# Antibody Fv substitutions against a PucR family regulator

The target is a PucR family transcriptional regulator from Bacillaceae, possibly a single domain of it. The site is a largely helical surface with adjoining loops.

Target: MLTYLASRNRLDVIRYEDIGLNRLFLNQQPEEIAQFIDEVFLPLTSDNEQKTELEETLLTYFETNRSATKTAKKLHIHINTLYQRLRKIEHLLQLDLSDNEDSLKIQLACHLRSTYS

Starting Fv: VH: DVQLQESGPSLVKPSQTLSLTCSVTGDSIGGYLFSWIRKFPGNRLEYMGYVLEDEGEGYNPSLKSRISITRDTSKNQYYLDLNSVTTEDTATYYCANGQPGYWGQGTLVTVSA VL: DIVLTQSPATLSVTPGNSVSLSCRASQSVDFEFHWYQQKSHESPRLLIKYIDFLMSGIPSRFRGRGRGTRFRLSINSVETEDFGMYFCQQGFDPPFTFGGGTKLEIK

Co-folded model of the target and the binder:
């Protein structure tokens, strides 16, 4: 994220208010952002194929703005399989995807992962 | 917040079809699966079945020949039809969003001649 | 069908004391094991999902644990608002069956 502004070759200043959510992280070290992302996804990080599928599922779920139908379609799986995976994800992460605070934490981690990496 | 409200008749005669509606309002939390569950006198719970957001349904084998669970996405409503009822079908009927999930207030249905 | 057996059927307790409720499954249910509470004139409320995950808004005096086929719900220092029915449920294999319930009542 911080390199986002530093890498831009623009004639005008990017206004602080125009980068939205990212302005909260402008002064953070990239490795601390990466560490937060890794800590959130750690229970899903594995060389195990099942956990790799769960990580992909979680990322796709938040990419589609938590649309089960779109997620199942993108992953080419039955919606029952999607919900089995989502329950396993909730269990492994020890959080509730329908809880506002838990969902915000995951949304933030997904956003930073897409922006930073 | 999601709100679930069961509605339908409180009294049904034996051999008729029990038809109930679940109306959903507010933010849907985990809205992929809707269930019907009933609680008999004496506090025994029975999972009746479910319907998925865009696909599929599953029924308790003990009810499979008599039960139908359907949905109308335009009205955000879910339906239970239970055919050929007997007095043993007297229960409080609940709809639920998610599994495990959040339950409606319940509606008491009495099957009596 | 997976059978869930709850014990005891009734548990009388003086407020301030701690209790433990048991539920046994006829086969392994992996992590798909849940606890509901139903107070008088209310619908069932999800307390704990996935064995030990406490739902938001549920007091920390409630605790779930278990593995395989044997599960427990404990309540440390029972309060008057805790009296009512408690049901276990498995979510592993349809139909998603319930236990017969434990009634928690004032001694």
């Amino acid at each position: 994220m911080l390199t986002y502004l530093a890498s831009r070759n623009r004639l005008d200043v990017i206004r602080y208010e125009d980068i939205g959510l990212n302005r909260l992280f402008l002064n953070q070290q990239p490795e601390e952002i990466a560490q937060f992302i890794d800590e959130v996804f750690l229970p899903l990080t594995s060389d195990n194929e099942q956990k790799t599928e769960l990580e992909e599922t979680l990322l796709t779920y938040f990419e589609t703005n938590r649309s089960a139908t779109k997620t199942a379609k993108k992953l080419h799986i039955h919606i029952n399989t999607l919900y089995q995976r989502l329950r396993k994800i909730e269990h492994l992460l020890q959080l509730d995807l329908s809880d506002n605070e838990d969902s915000l934490k995951i949304q933030l981690a997904c956003h930073l992962r897409s922006t930073y990496s | 917040d999601v709100q679930l409200q069961e509605s339908g008749p409180s009294l049904v005669k034996p051999s008729q079809t029990l038809s109930l509606t679940c109306s959903v309002t507010g933010d849907s939390i985990g809205g992929y699966l809707f269930s019907w569950i009933r609680k008999f006198p004496g506090n025994r719970l029975e999972y009746m079945g479910y319907v998925l957001e865009d696909e599929g349904e599953g029924y308790n084998p003990s009810l499979k020949s008599r039960i139908s669970i359907t949905r109308d996405t335009s009205k955000n409503q879910y339906y239970l039809d239970l055919n050929s009822v007997t007095t043993e079908d007297t229960a409080t009927y609940y709809c639920a969003n998610g599994q495990p999930g959040y339950w409606g207030q319940g509606t008491l249905v009495t099957v009596s001649a | 069908d997976i059978v869930l057996t709850q014990s005891p059927a009734t548990l009388s307790v003086t407020p301030g004391n701690s209790v433990s409720l048991s539920c046994r499954a006829s086969q392994s249910v992996d992590f798909e094991f849940h606890w509901y509470q139903q107070k008088s004139h209310e619908s069932p409320r999800l307390l704990i999902k996935y064995i030990d995950f406490l739902m938001s808004g549920i007091p920390s005096r409630f605790r779930g644990r278990g593995r395989g086929t044997r599960f427990r719900l404990s309540i440390n220092s029972v309060e008057t608002e805790d009296f009512g029915m408690y049901f276990c449920q498995q979510g592993f294999d349809p139909p998603f069956t319930f236990g017969g319930g434990t009634k928690l009542e004032i001694k």

Numbering is sequential along each chain, and antibody residues are marked heavy or light. The target's site includes a helical stretch bearing I79, N80, Y83, R87, K88, E90 and H91, flanked by the region around R66 and the loop from Q94 to D99. All structures and binding effects here are computed and would need checking by experiment.

Each step alters the template, meaning the best design so far, beginning with the starting Fv.

## Step 1: heavy Y32S and light K49R

Heavy Y32 rests on target Y83 and hydrogen-bonds to R87, while light K49, a framework residue, forms salt bridges with target E90 and D96. With serine and arginine in their places, the design scores far below the template. No reliable pose emerges, so the contacts cannot explain the drop or assign it to either substitution.

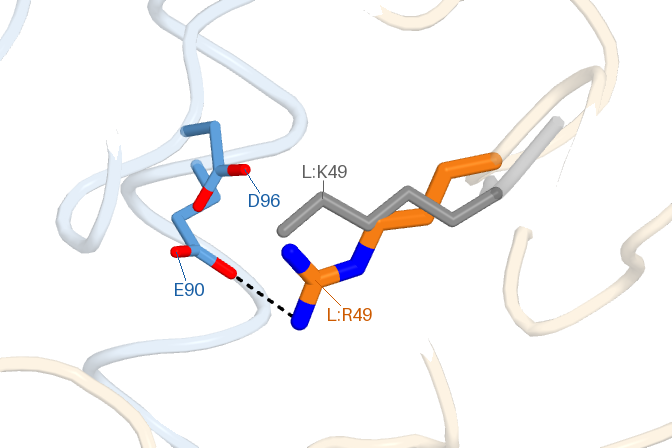
Light K49R beside target E90 and D96, with the old side chain gray, the new one orange and target residues blue. Here and below, any dashes link polar atoms that lie close in one sampled model; the text follows the consensus of the predictions, so the two can differ.

## Step 2: light F31Y

Light F31 in CDR-L1 lies against target R87, K88 and H91. Adding a hydroxyl is predicted to be very harmful. The tyrosine keeps K88 and H91 but loses R87, while heavy I29 gains contact with target R66. The position may accommodate a longer ring with a polar tip poorly.

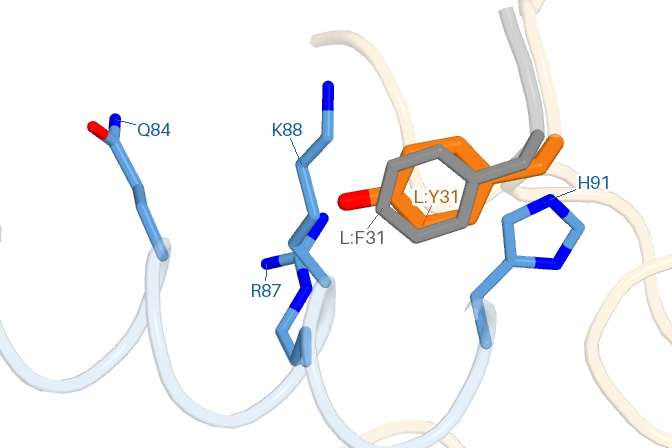
Light F31Y with target Q84, R87, K88 and H91.

## Step 3: light F31L

Leucine replaces the same ring over target R87, K88 and H91. It underperforms badly in silico, and the complex cannot be modelled with confidence. Hydrophobicity alone seems insufficient, perhaps because a branched side chain cannot reproduce the flat face of phenylalanine.

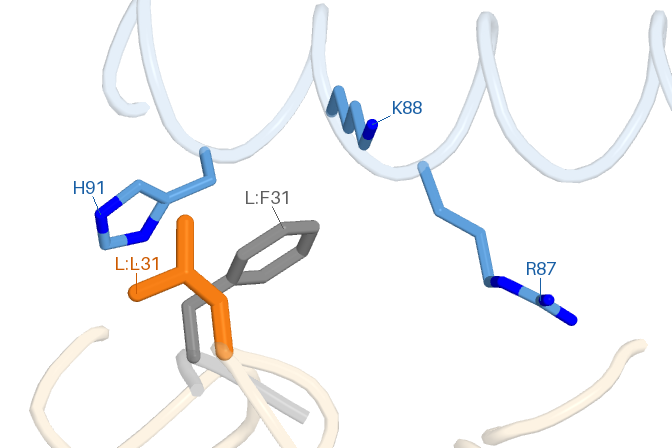
Light F31L with target R87, K88 and H91.

## Step 4: heavy L52M and light E32Q

Heavy L52 in CDR-H2 grazes target I79 and N80, and light E32 in CDR-L1 lies against target R87 in a salt bridge. The double substitution is far inferior by the score.

Methionine settles against target N80 and Y83, while glutamine holds R87 by a hydrogen bond only. Heavy Y32 also reaches target A68, and heavy Y102 hydrogen-bonds to target D96. Losing the charge pair plausibly outweighs these gains, though neither substitution is tested alone.

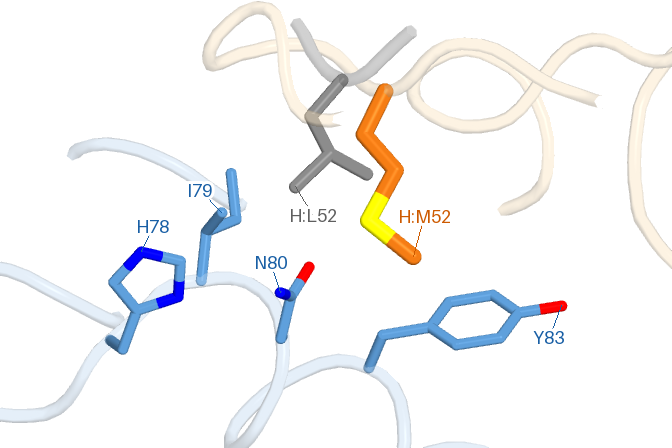
Heavy L52M with target H78, I79, N80 and Y83.

## Step 5: heavy D54G and light F31Y

Heavy D54 in CDR-H2 has marginal contact with target T69, and light F31 covers target R87, K88 and H91. This combination scores below the template. Glycine makes no stable contact, and tyrosine again loses R87. The drop is smaller than with light F31Y alone, so heavy D54G may compensate in part, though the contacts do not show how.

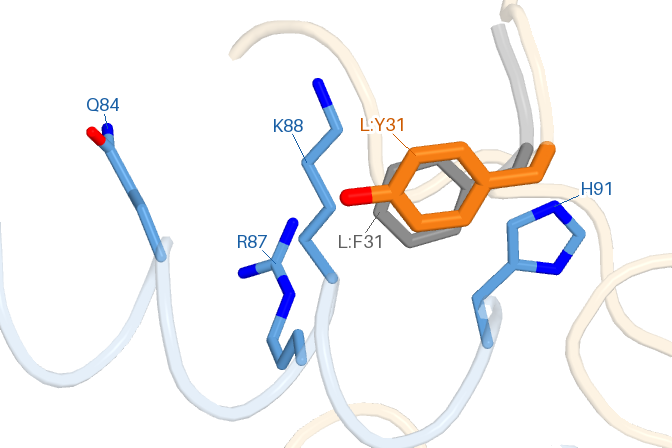
Light F31Y near target Q84, R87, K88 and H91.

## Step 6: heavy G31R and heavy G101K

Neither heavy G31 in CDR-H1 nor heavy G101 in CDR-H3 touches the target consistently. Giving both long basic side chains is computed to be favorable, and the variant becomes the template.

Heavy K101 forms a salt bridge with target D96 and a hydrogen bond to S98. Heavy R31 hydrogen-bonds through its backbone to target Y83, and heavy I29 meets target R66. Lysine is a natural match for the acidic loop, but either substitution could account for the gain.

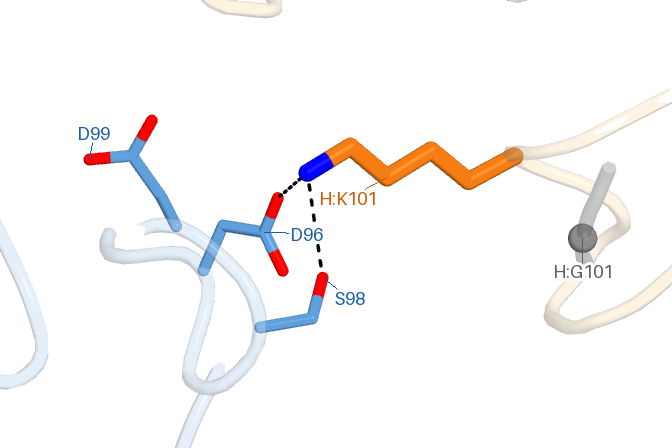
Heavy G101K with target D96, S98 and D99.

## Step 7: heavy Y32G

In the new template, heavy Y32 leans on target Y83 and R87 and hydrogen-bonds to the latter. Removing its side chain is predicted to be helpful, and the substitution is carried forward.

The glycine backbone hydrogen-bonds to target Y83, and heavy E53 now lies against that ring. Heavy I29 loses target R66, while heavy R31 bonds to the R66 backbone despite the nearby like charge. Removing bulk probably lets the heavy loops fit more closely around Y83.

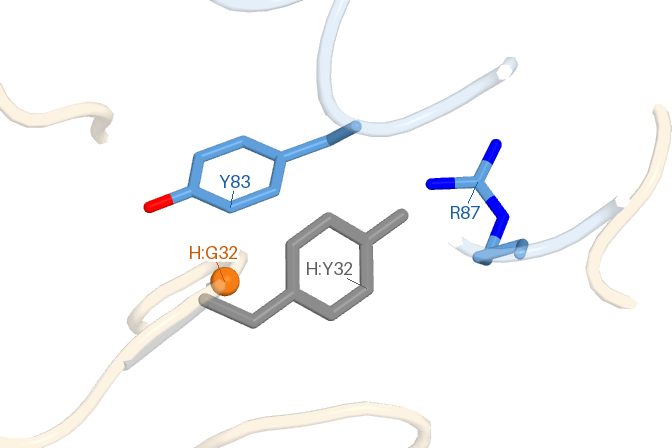
Heavy Y32G with target Y83 and R87.

## Step 8: heavy Q99D and light G91Y

Heavy Q99 in CDR-H3 skims target R87 and E90, and light G91 in CDR-L3 just reaches R87. The variant scores about level with the template and is not adopted.

The tyrosine presses against target R87, while heavy L33 and L52 gain contact with target Y83 and I79, respectively. The aspartate, however, sits near target E90, so repulsion may cancel the extra packing.

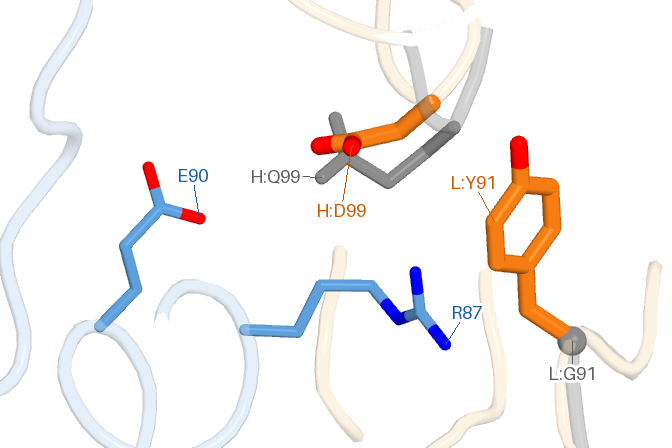
Heavy Q99D and light G91Y with target R87 and E90.

## Step 9: heavy L52N and light K49D

Heavy L52 now sits against target N80 and Y83, and light K49 pairs with target E90 and D96. Replacing both is computed to be strongly unfavorable.

The Fv takes a different pose, in which asparagine hydrogen-bonds to target T69 and Y83 and aspartate has no lasting contact. Reversing the charge beside acidic target residues is a likely cause, although the lost leucine may contribute.

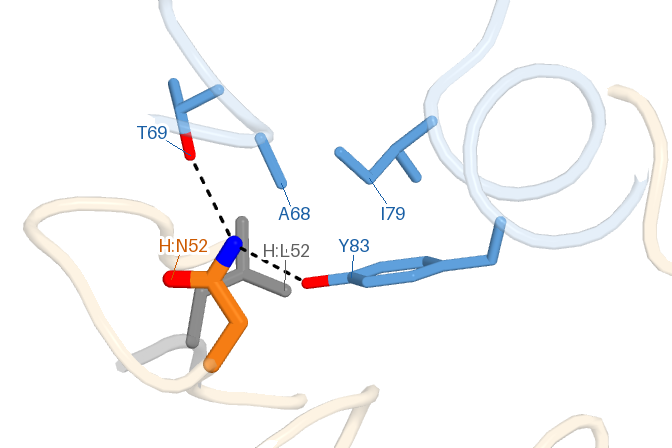
Heavy L52N with target A68, T69, I79 and Y83, the old binder overlaid on the new pose.

## Step 10: heavy L52K and light Y50V

Heavy L52 contacts target N80 and Y83. Light Y50 in CDR-L2 lies across target R87, E90 and H91, with a hydrogen bond to E90. The lysine and valine variant scores far below the template.

Valine keeps R87 and H91 but loses E90, while lysine touches target I79 and bonds to N80. Heavy G32 and E53 lose target Y83, though heavy L33 gains it and light D52 bonds to target Q94. The disturbed fit around Y83 may matter, but the two effects cannot be separated.

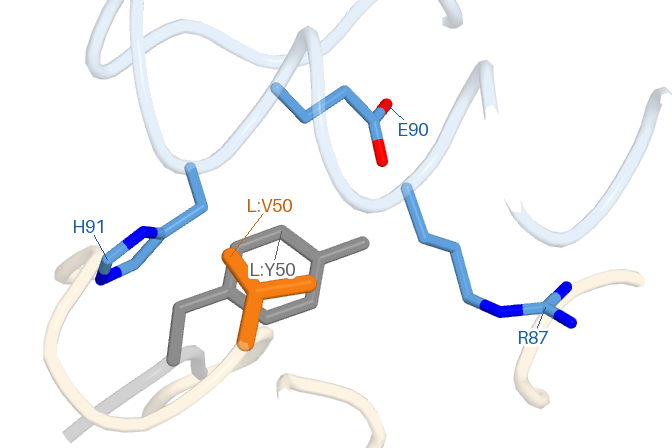
Light Y50V with target R87, E90 and H91.

## Step 11: light Y50D and light D52T

Light Y50 spans target R87, E90 and H91, and nearby light D52 brushes target Q94. This pair of substitutions underperforms in silico.

The new aspartate forms a salt bridge with R87, and threonine remains marginal at Q94. Light E32 loses its packing against R87, while heavy L52 gains target I79 and heavy E53 gains target A68 and T69. An acid at light 50 may compete with light E32 or be repelled by target E90, though the threonine could share responsibility.

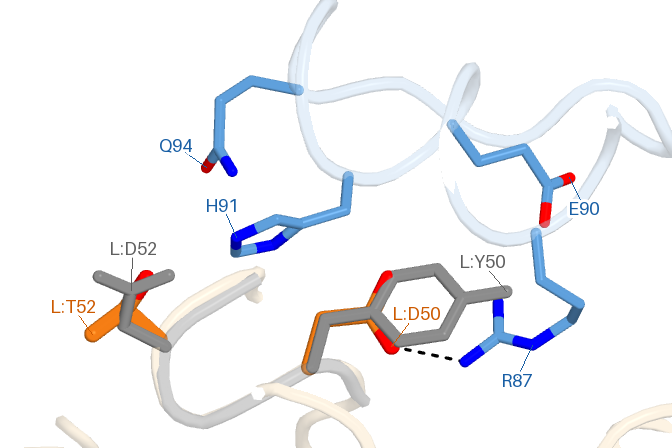
Light Y50D and D52T with target R87, E90, H91 and Q94.

## Step 12: light F31Y and light M55Q

Light F31 rests on target R87, K88 and H91, while light M55 in CDR-L2 lies at the edge of target D96. Together the substitutions are predicted to be very harmful.

Tyrosine keeps all of the ring's partners this time and bonds to the K88 backbone, so losing R87 cannot be the whole explanation for its poor results. Glutamine stays peripheral, but heavy K101 loses its bond to target S98 and light K49 its packing against D96. A looser fit at that loop may add to the cost.

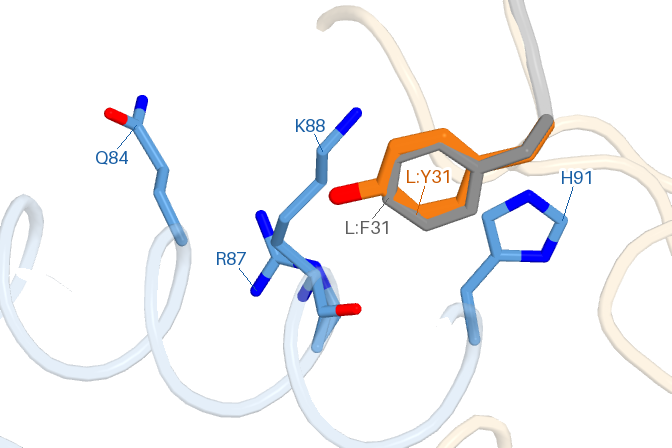
Light F31Y among target Q84, R87, K88 and H91.

## Step 13: light F31W and light K49L

Tryptophan enlarges the ring over target R87, K88 and H91, and leucine removes the charge facing target E90 and D96. The result is far inferior by the score, with no dependable pose. Crowding and lost salt bridges are both plausible causes.

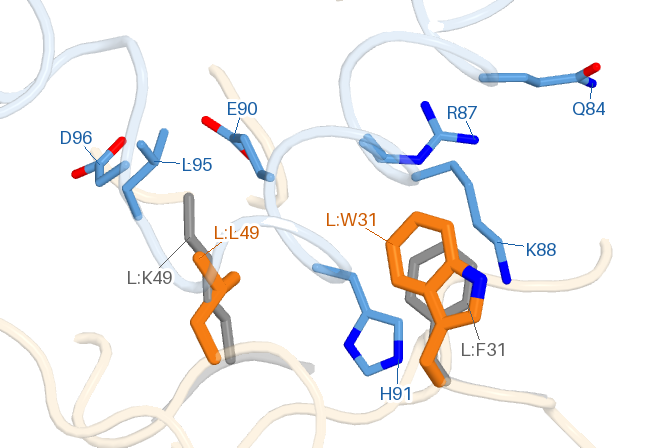
Light F31W and K49L overlaid on the earlier pose, with target residues including R87, K88, E90, H91 and D96.

## Step 14: heavy K101S and light F53R

Heavy K101 engages target D96 and S98, and light F53 in CDR-L2 lies along target Q94, L95 and D96. The variant underperforms severely in silico, and its placement is uncertain. Both substitutions face the same loop, which may not tolerate losing a charged partner and a nonpolar cover at once.

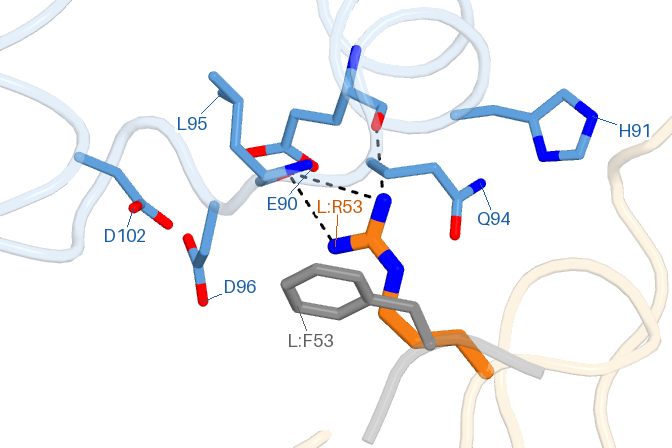
Light F53R with target E90, H91, Q94, L95, D96 and D102.

## Step 15: light F31N

A small polar amide replaces the ring that contacts target R87, K88 and H91. This is computed to be strongly unfavorable, and no trustworthy pose results. Asparagine probably offers too little nonpolar surface for the histidine ring and the aliphatic stems of arginine and lysine.

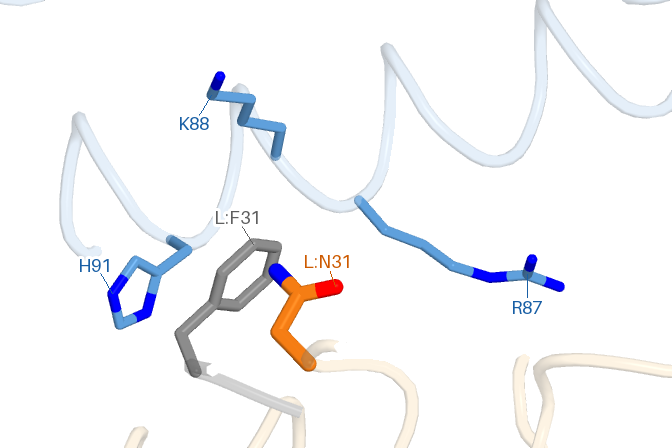
Light F31N with target R87, K88 and H91.

## Step 16: light F53L

Light F53 covers target Q94, L95 and D96. Leucine here is predicted to be harmless, but brings no clear gain and is not kept. It retains Q94 and L95, while light M55 takes up the contact with D96. A nonaromatic hydrophobic side chain apparently suffices.

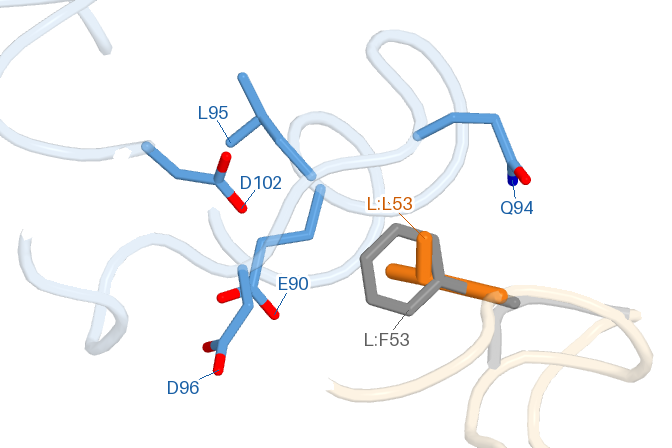
Light F53L with target E90, Q94, L95, D96 and D102.

## Step 17: light Y50N

Light Y50 contacts target R87, E90 and H91 and hydrogen-bonds to E90. With asparagine the design scores about the same, and the template stands. The amide only grazes these residues, which suggests that the tyrosine contributes less than its contacts imply. The drops in steps 10 and 11 therefore probably reflect the particular replacements or their companion substitutions.

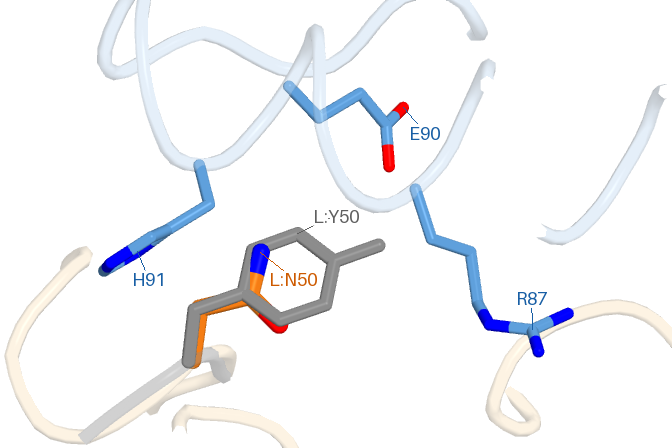
Light Y50N with target R87, E90 and H91.

## Step 18: heavy K101L

Heavy K101 makes a salt bridge to target D96 and a hydrogen bond to S98. The leucine variant scores below the template. Leucine finds no stable contact, and heavy R31 also loses its bond to the backbone of target R66. This single substitution suggests that the charged tip of lysine matters and that bulk alone cannot replace it.

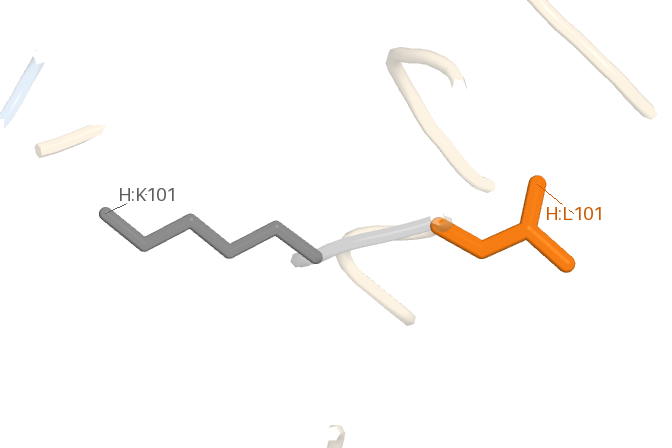
Heavy K101L, with the old binder overlaid on the new pose and no target residue near enough to draw.

## The resulting design

The best design is the template from step 7, carrying heavy G31R, Y32G and G101K. It scores far above the starting Fv, and its interface is predicted with confidence.

Final Fv: VH: DVQLQESGPSLVKPSQTLSLTCSVTGDSIGRGLFSWIRKFPGNRLEYMGYVLEDEGEGYNPSLKSRISITRDTSKNQYYLDLNSVTTEDTATYYCANGQPKYWGQGTLVTVSA VL: DIVLTQSPATLSVTPGNSVSLSCRASQSVDFEFHWYQQKSHESPRLLIKYIDFLMSGIPSRFRGRGRGTRFRLSINSVETEDFGMYFCQQGFDPPFTFGGGTKLEIK

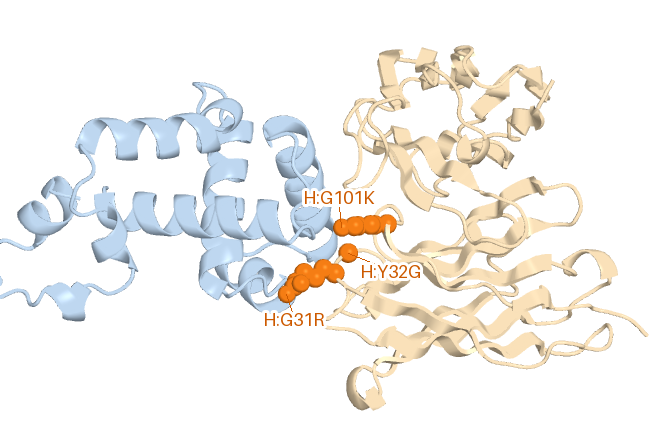
The whole final complex, with the target pale blue, the binder pale orange and side chains that differ from the start as orange spheres.

## What the predictions favor

On the target helix, the predictions favor phenylalanine at light 31 against R87, K88 and H91. Tyrosine, leucine and asparagine are each very costly on their own. An acid at light 32 appears to suit target R87, though that evidence comes from a paired substitution.

Around target E90 and D96, they favor lysines at heavy 101 and light 49. A single substitution supports the former, whereas the latter is only changed in pairs, all of which score far lower.

Near target Y83, they favor glycine over tyrosine at heavy 32, in a design where heavy R31 reaches target R66 and heavy L52 and E53 lie against Y83. Light 53 accepts leucine and light 50 accepts asparagine.

The changes to avoid, by these predictions, are replacing the light 31 ring, removing the existing salt bridges and probably placing acids near target E90 or D96. Added contacts alone are a poor guide, since several variants gain them and still score lower.